# Side-chain replacements in a minibinder against a Lentisphaerae hydrolase

The starting design is a helical minibinder of 83 residues that lays its first helix against a hydrolase from Lentisphaerae bacterium ADurb.Bin242. All structures and outcomes here are computed rather than measured, with changes in binding reflecting how a structure prediction model rates each variant's interface.

Target sequence: MIIAVDFDNTIARTTFPEIHDEIAGAVAALSRFQNAGHTVILWTCREGKCLDEAILWLAGRGFTPDCVNCNSEKQIAEWGTDPRKIGADVYIDDRNALCEINWKRIEEFVNRKAVVSNE

Starting binder sequence: SAARRRSRERIARRLALVLAVVERRADSREAVLRQGQFHVRQVLEGSRPSREDRIVILQALRGRVSPLSRRVARAVLREVRAQ

Modelled complex:
């Protein structure tokens, strides 16, 4: 599957542009998604130096996204186009309607969805 | 295999991303070397590519990163002995 994830107040508690603590379990869950063969896209409003800082912050915690603010190469090839919207099977963002960020529950959801998608 | 090829390409893309950021952010050649080595180790800690995969990964970095960044990646990739 393809998973699009925001950074600010989704992976890390932030007061933009300042990065504070990791939201419990975020990096470990994202790493397990990659190890299970999922593509993880970092989809954030951060740009320039602020984006660079977030990427290095993640890398220092052992996580590097597959794509940053772009569609995966596989998906572009399948569509024959690269739309502005990031295409994903799952969108993880603290501003999603009815959303409460809980990485244990998020991982359970992703794992269930992956099984159904394989059926 | 196609799966092994995709895995090596993923590692190369991650190294290129991190090293480009380090070069943009670092204030000196020494900072690029130190911070670059640290972040390359972090990328590789979960992957632990084979000796053959390391050669392919280094070749994939050519043209994607500066010569300094490629030297940083080479230094870290050579630290781990054949398994």
């Amino acid at each position: 599957m393809i998973i699009a994830v925001d950074f600010d107040n989704t992976i890390a508690r932030t007061t933009f542009p300042e990065i504070h603590d990791e939201i419990a379990g975020a990096v470990a869950a994202l790493s397990r998604f990659q190890n299970a063969g999922h593509t993880v896209i970092l989809w954030t409003c951060r740009e320039g130096k602020c984006l660079d800082e977030a990427i290095l912050w993640l890398a220092g915690r052992g996580f590097t996204p597959d794509c940053v603010n772009c569609n995966s190469e596989k998906q572009i090839a399948e569509w024959g186009t690269d739309p502005r919207k990031i295409g994903a099977d799952v969108y993880i963002d603290d501003r999603n309607a009815l959303c409460e960020i809980n990485w244990k529950r998020i991982e359970e959801f992703v794992n269930r969805k992956a099984v159904v998608s394989n059926e | 295999s196609a799966a092994r090829r995709r895995s090596r390409e993923r590692i190369a893309r991650r190294l290129a991303l991190v090293l480009a950021v380090v070069e943009r952010r670092a204030d000196s050649r020494e900072a690029v070397l130190r911070q670059g080595q640290f972040h390359v180790r972090q990328v590789l800690e979960g992957s632990r590519p084979s000796r053959e995969d390391r050669i392919v990964i280094l070749q994939a970095l050519r043209g994607r990163v500066s010569p300094l960044s490629r030297r940083v990646a080479r230094a870290v990739l050579r630290e781990v002995r054949a398994q």

On the binder's first helix, Leu17 and Val21 cover a nonpolar patch that includes the target's Ile55, Leu56 and Val68. On one side, binder Arg10 and Arg14 pair with target Asp66, and Arg13 with Glu73. On the other, binder Arg24 and Arg25 meet target Asp52. His39, on the binder's second helix, rests on target Leu56. Below, replaced residues always belong to the binder, and the residues they contact to the target.

Round 1. The replacements are Val18→Asp, Val21→Trp, Arg24→Gln and Val43→Ala. Val21 packs against Asp52, Ile55 and Leu56, Arg24 pairs with Asp52, and the other two valines graze the target. Predicted affinity falls sharply from the start, and the model finds no reliable pose. Crowding at 21, a charge beside nonpolar surface at 18 and the lost salt bridge could all contribute.

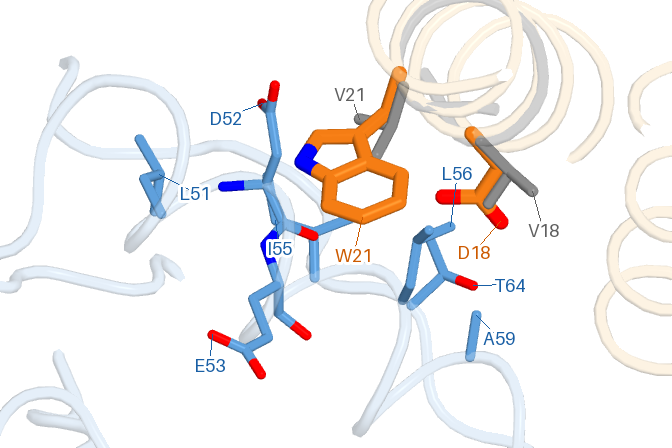
Val21→Trp and Val18→Asp are overlaid on the earlier pose near target Ile55, Leu56 and Ala59, with old side chains gray, new ones orange and target residues blue. These views use one predicted model apiece and draw its polar contacts as dashes; the text goes by what most predictions agree on, which may be fewer bonds.

Round 2. Arg13→Tyr alters the partner of Glu73, and Val18→Ile enlarges a residue that brushes Leu56, Ala59 and Thr64. The variant ranks about the same and is not kept. Tyr13 hydrogen-bonds to Glu73 and lies against it, perhaps making up for the salt bridge, while Ile18 rests on Ala59.

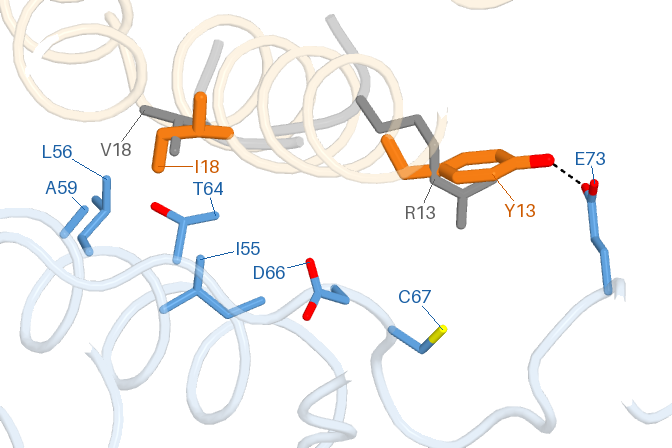
Arg13→Tyr and Val18→Ile are shown with target Glu73 and Ala59.

Round 3. Arg13→Ala and Val18→Lys revisit the residues facing Glu73 and the surface around Ala59. Predicted binding is much weaker, with no dependable pose. Alanine cannot reach Glu73, and lysine probably pays a penalty for bringing charge to a largely nonpolar spot.

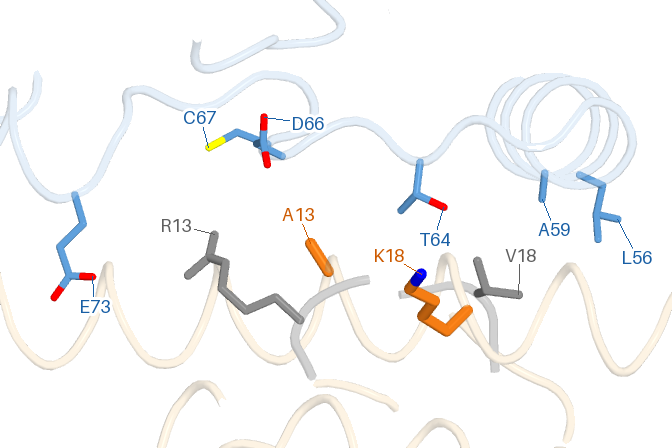
Val18→Lys and Arg13→Ala appear beside target Leu56, Ala59 and Glu73.

Round 4. Leu17→Trp and Val21→Asn change both residues touching Ile55; Leu17 also contacts Pro65 and Val68. By the model, this variant is far less likely to bind, and its placement is uncertain. Tryptophan may be too bulky, and asparagine too polar, for this patch.

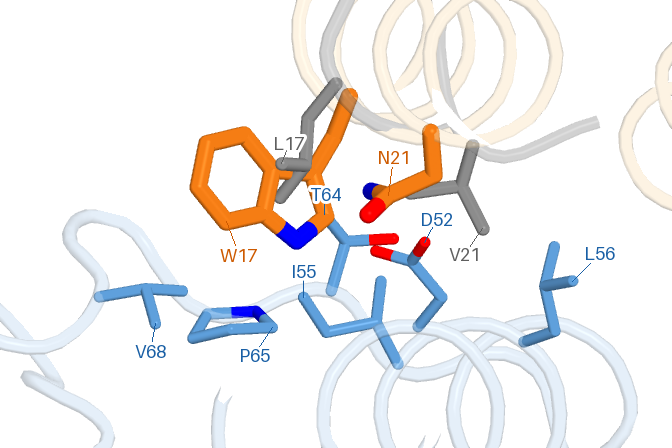
Leu17→Trp and Val21→Asn are drawn with target Ile55, Leu56, Pro65 and Val68.

Round 5. Arg14→Asp comes with Val18→Ala, Val22→Leu and Gln42→Glu. Arg14 engages Gln34, Thr64 and Asp66, while the others lightly touch the stretch from Leu56 to Thr64. The set is predicted to destabilize the complex severely, and no clear pose emerges. Repulsion between Asp14 and target Asp66 is one plausible cause.

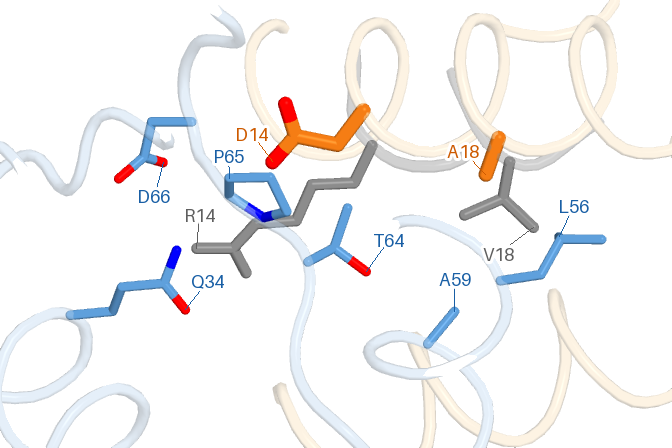
Arg14→Asp and Val18→Ala are overlaid on the earlier pose near target Ala59, Thr64 and Asp66.

Round 6. Arg13→Met and Arg24→Phe put nonpolar side chains in place of the partners of Glu73 and Asp52. The variant ranks worse and cannot be placed reliably. Neither new residue can pair with a carboxylate, which may explain the decline.

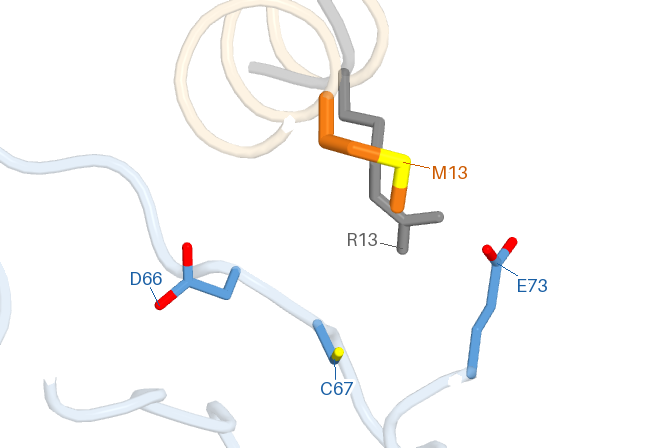
Arg13→Met is shown near target Asp66 and Glu73.

Round 7. Arg10→Gln is combined with Val18→Tyr. Arg10 pairs with Asp66 and hydrogen-bonds to the backbone of His38; Val18 skims the surface near Ala59. Predicted affinity is essentially unchanged, so the starting design stays. Gln10 only brushes Thr39 and Asp66, but Tyr18 settles on Leu56 and Ala59, and binder Arg25 gains a salt bridge to Asp52. These gains may offset the losses, which include binder Arg14's hydrogen bond to Gln34.

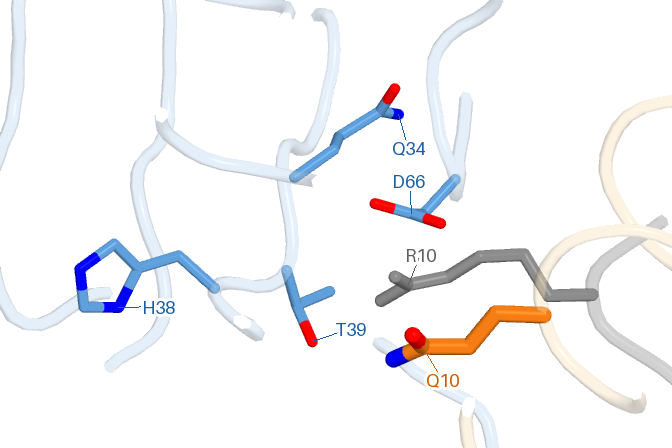
Arg10→Gln appears with target His38, Thr39 and Asp66.

Round 8. Arg10→Lys and Arg14→Gln alter both partners of Asp66, Leu17→Ile reshapes the contact with Ile55, Pro65 and Val68, and Arg25→Glu reverses a charge lying against Asp52. Predicted binding is weaker, and the pose is unresolved. Glu25 probably repels Asp52, although its effect cannot be separated from the rest.

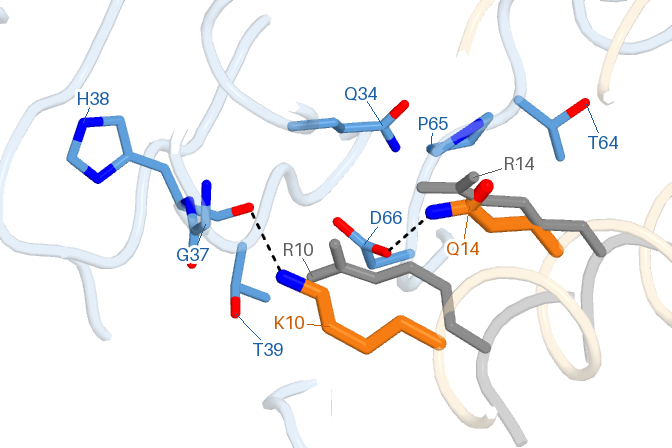
Arg10→Lys and Arg14→Gln are drawn near target Gln34, His38 and Asp66.

Round 9. The replacements are Leu33→Ile, His39→Leu, Gln42→Arg and Val72→Ile. His39 rests on Leu56, Gln42 grazes Ala59, Gly60 and Gly62, and the other two make no lasting target contact. Predicted affinity increases, and all four are carried into the new best design so far. Leu39 packs against Ala59, Arg42 remains peripheral, and binder Arg25 gains contact with Lys49 and a salt bridge to Asp52. Leucine may suit the nonpolar helix face better than histidine, but no replacement is isolated.

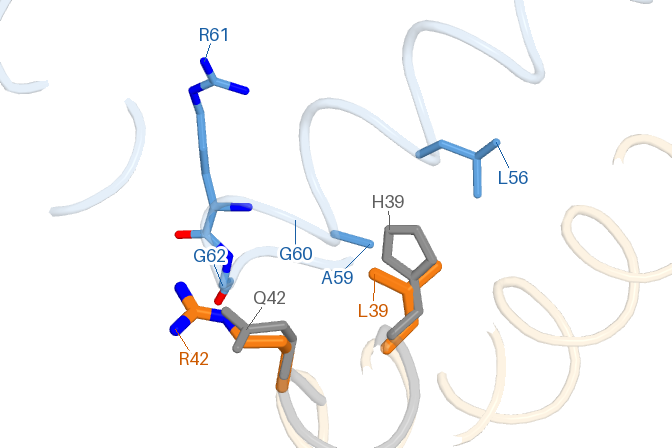
His39→Leu and Gln42→Arg are shown against target Leu56, Ala59, Gly60 and Arg61.

Round 10. Val21→Asn changes the residue over Ile55 and Leu56, and Arg25→Lys the one now spanning Lys49, Asp52 and Leu56. This variant ranks far worse than the round 9 design, with no trustworthy pose. Lysine keeps the charge, so suspicion falls on the polar Asn21, though arginine's shape may also matter.

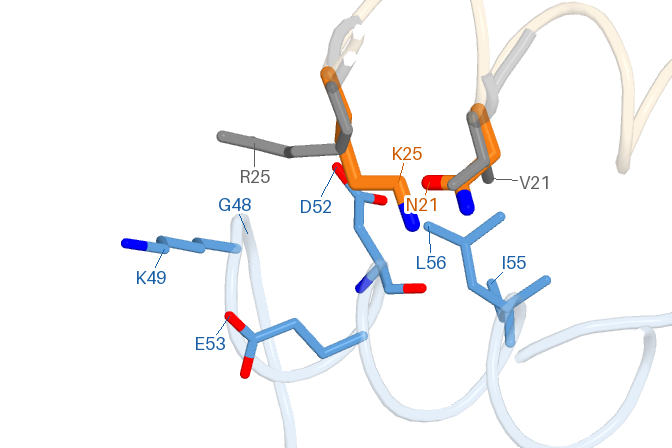
Arg25→Lys and Val21→Asn are overlaid on the earlier pose near target Lys49, Asp52 and Ile55.

Round 11. Arg13→Leu, Arg14→Asn, Leu39→Met and Arg42→Glu are made together. Arg13 now has no stable contact, Arg14 meets Thr64 and Asp66, Leu39 covers Ala59, and Arg42 skims Ala59 through Gly62. Predicted affinity decreases. Asn14 hydrogen-bonds to the Thr64 backbone but gives up the salt bridge, and Met39 stays on Ala59. Binder Leu17 loses Pro65 and Val68, suggesting looser nonpolar packing.

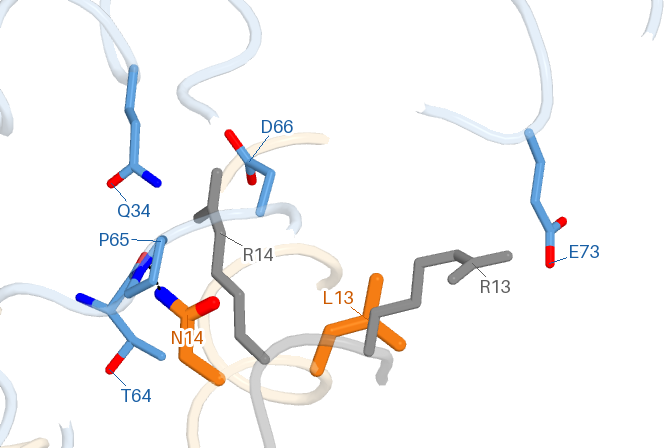
Arg14→Asn and Arg13→Leu appear with target Thr64, Asp66 and Glu73.

Round 12. Arg25→Asp replaces a partner of Asp52, and Arg42→Tyr a light contact around Gly60. The model considers binding much less likely and settles on no pose. Asp25 would face a like charge, and tyrosine may fit poorly against the target's backbone.

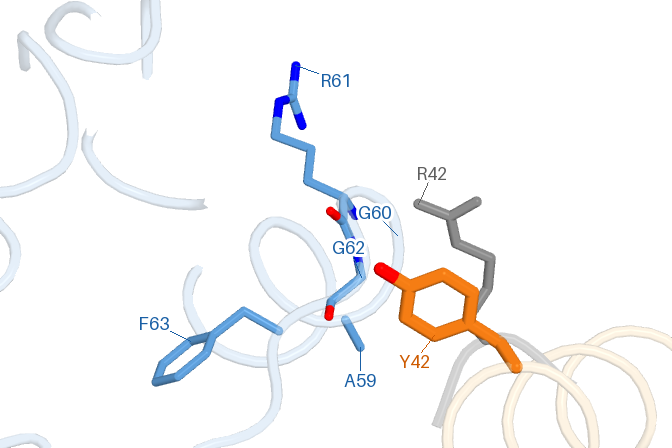
Arg42→Tyr is overlaid on the earlier pose beside target Ala59, Gly60 and Arg61.

Round 13. Arg14→His alters the contact with Thr64 and Asp66, and Val21→Glu the contact with Asp52, Ile55 and Leu56. Predicted binding weakens greatly, leaving the pose in doubt. Glu21 is the likelier cause, since it would bury a negative charge next to Asp52.

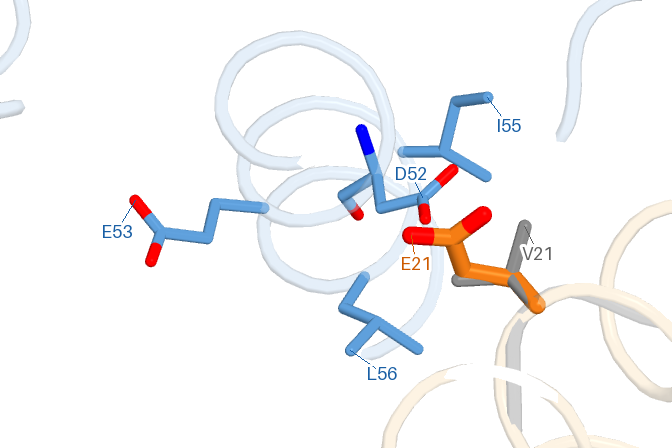
Val21→Glu is overlaid on the earlier pose near target Asp52, Ile55 and Leu56.

Round 14. Arg24→Tyr exchanges a partner of Asp52, while Phe38→Trp enlarges a residue just touching Gly60. The pair is predicted to destabilize the complex greatly, with no reliable placement. The missing salt bridge may be responsible, or the larger ring may disturb the second helix.

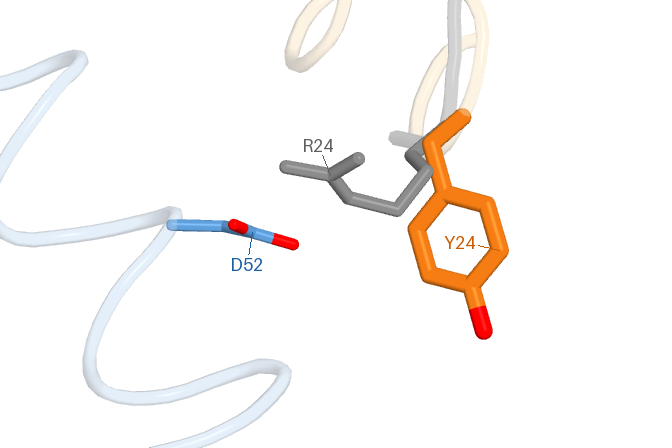
Arg24→Tyr is shown with target Asp52.

Round 15. Arg10→Ile, Arg14→Glu, Arg25→Tyr and Arg42→Tyr replace both partners of Asp66, one of Asp52 and the light contact near Gly60. The variant ranks far worse and has no convincing pose. It probably sheds too much positive charge opposite an acidic surface.

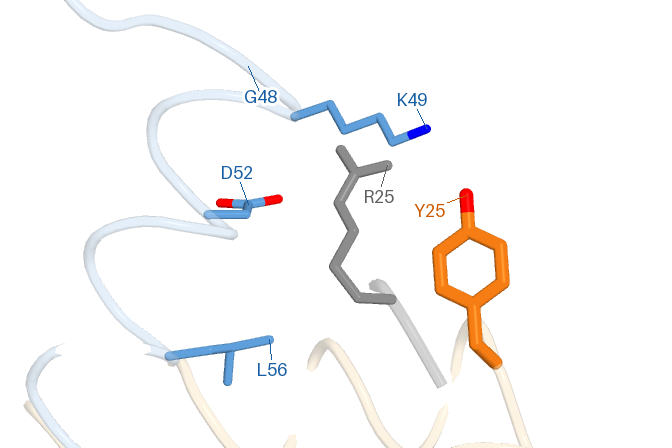
Arg25→Tyr is overlaid on the earlier pose near target Lys49, Asp52 and Leu56.

Round 16. Arg14→Leu, Val21→Asp, Arg24→Asp and Arg42→Phe affect contacts with Asp66, Ile55, Asp52 and Gly60, respectively. Predicted affinity drops steeply, and the model cannot place the binder with confidence. Two new carboxylates close to Asp52 are likely to repel it.

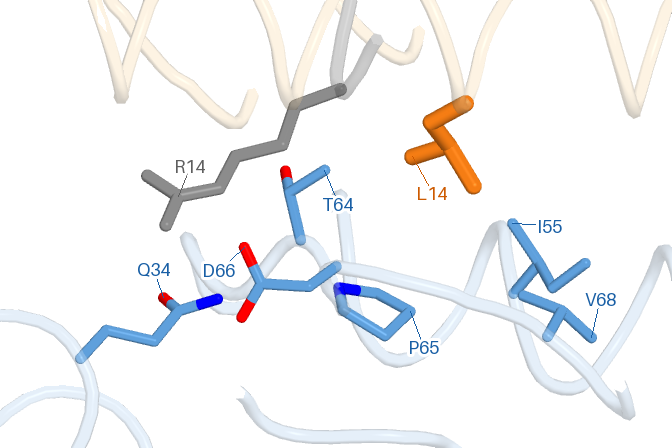
Arg14→Leu is drawn with target Thr64, Pro65 and Asp66.

Round 17. Arg8→Val changes a residue with no regular target contact, and Arg14→Asn one that meets Thr64 and Asp66. Predicted binding holds about level, and the round 9 design is retained. Asn14 still lies against Thr64 without pairing with Asp66. That salt bridge therefore seems dispensable here, and its loss alone is unlikely to explain round 11.

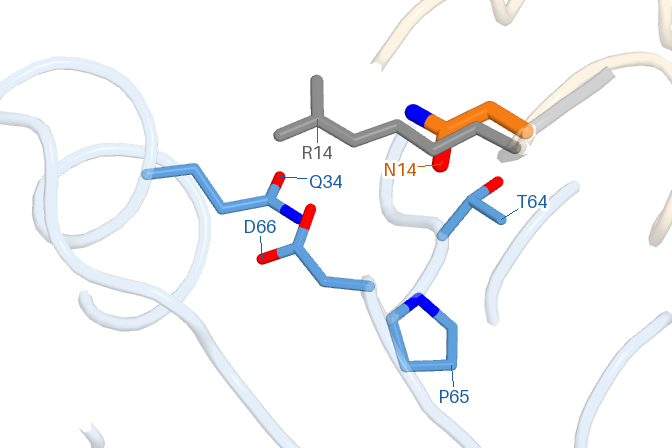
Arg14→Asn appears near target Gln34, Thr64 and Asp66.

Round 18. Leu17→Met changes the residue on Ile55, Pro65 and Val68, and Arg42→Ala shortens the one skimming Ala59 through Gly62. Predicted binding is much stronger, and both replacements join the best design so far. Met17 keeps only Val68, Ala42 sits against Gly60, and binder Arg14 gains contacts with Gln34 and Pro65 and a hydrogen bond to the Thr64 backbone. A small residue opposite glycine and a flexible methionine may let the helices seat more closely, though neither is tested alone.

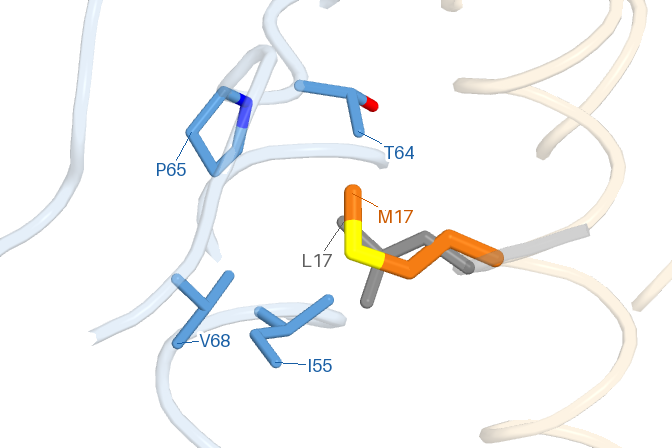
Leu17→Met is shown with target Ile55, Pro65 and Val68.

Round 19. The replacements are Met17→Lys, Val18→Phe, Arg24→Asn and Phe38→Tyr. Met17 covers Val68, Val18 now packs against Ala59 and Thr64, Arg24 pairs with Asp52, and Phe38 grazes Gly60. The variant ranks far worse than the round 18 design, without a dependable pose. A charge against Val68 and the lost salt bridge are plausible causes.

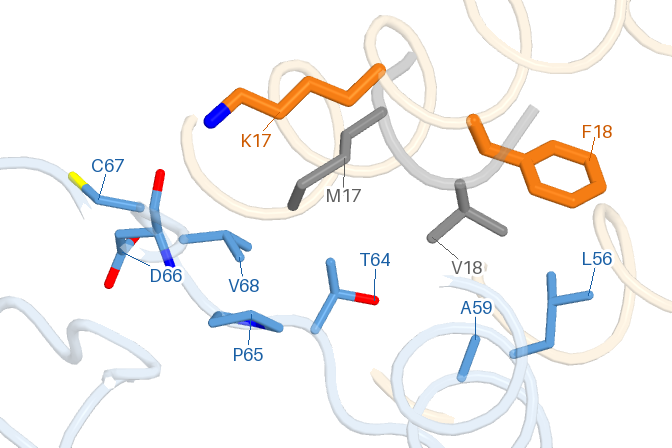
Met17→Lys and Val18→Phe are overlaid on the earlier pose near target Ala59, Thr64 and Val68.

The best design overall comes from round 18. It differs from the start by Leu17→Met, Leu33→Ile, His39→Leu, Gln42→Ala and Val72→Ile, ranks far better, and has a confidently predicted interface.

Final binder sequence: SAARRRSRERIARRLAMVLAVVERRADSREAVIRQGQFLVRAVLEGSRPSREDRIVILQALRGRVSPLSRRIARAVLREVRAQ

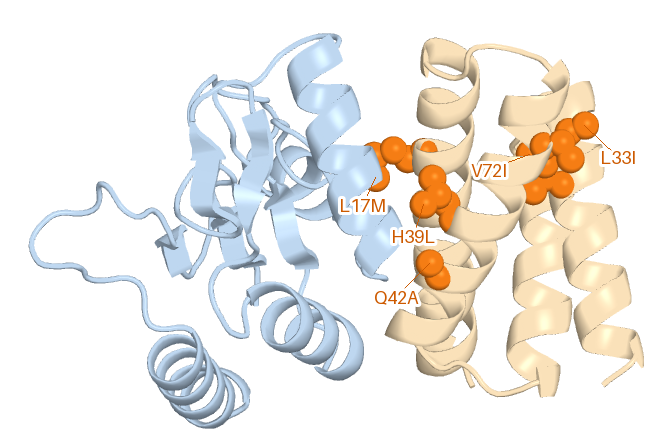
The final complex shows the target in pale blue and the binder in pale orange, with side chains that differ from the start as orange spheres.

Against this target, the predictions favor a nonpolar center flanked by positive charge, although every round combines replacements, so single-position preferences are inferences. In the center, they favor binder Val21 over target Ile55 and Leu56, Met17 on Val68, and an uncharged residue such as valine at 18 near Ala59 and Thr64. The second helix does best with Leu39 and Val43 on target Ala59 and the small Ala42 against Gly60.

On the flanks, binder Arg24 and Arg25 face target Asp52, and every variant replacing either ranks worse. Binder Arg10 and Arg14 engage target Asp66 and nearby backbone, though each can give way to an amide side chain in at least one setting. The predictions disfavor acidic residues opposite either aspartate, polar or very bulky residues at binder position 21, tryptophan or lysine at 17, charge at 18, and aromatic rings at 42.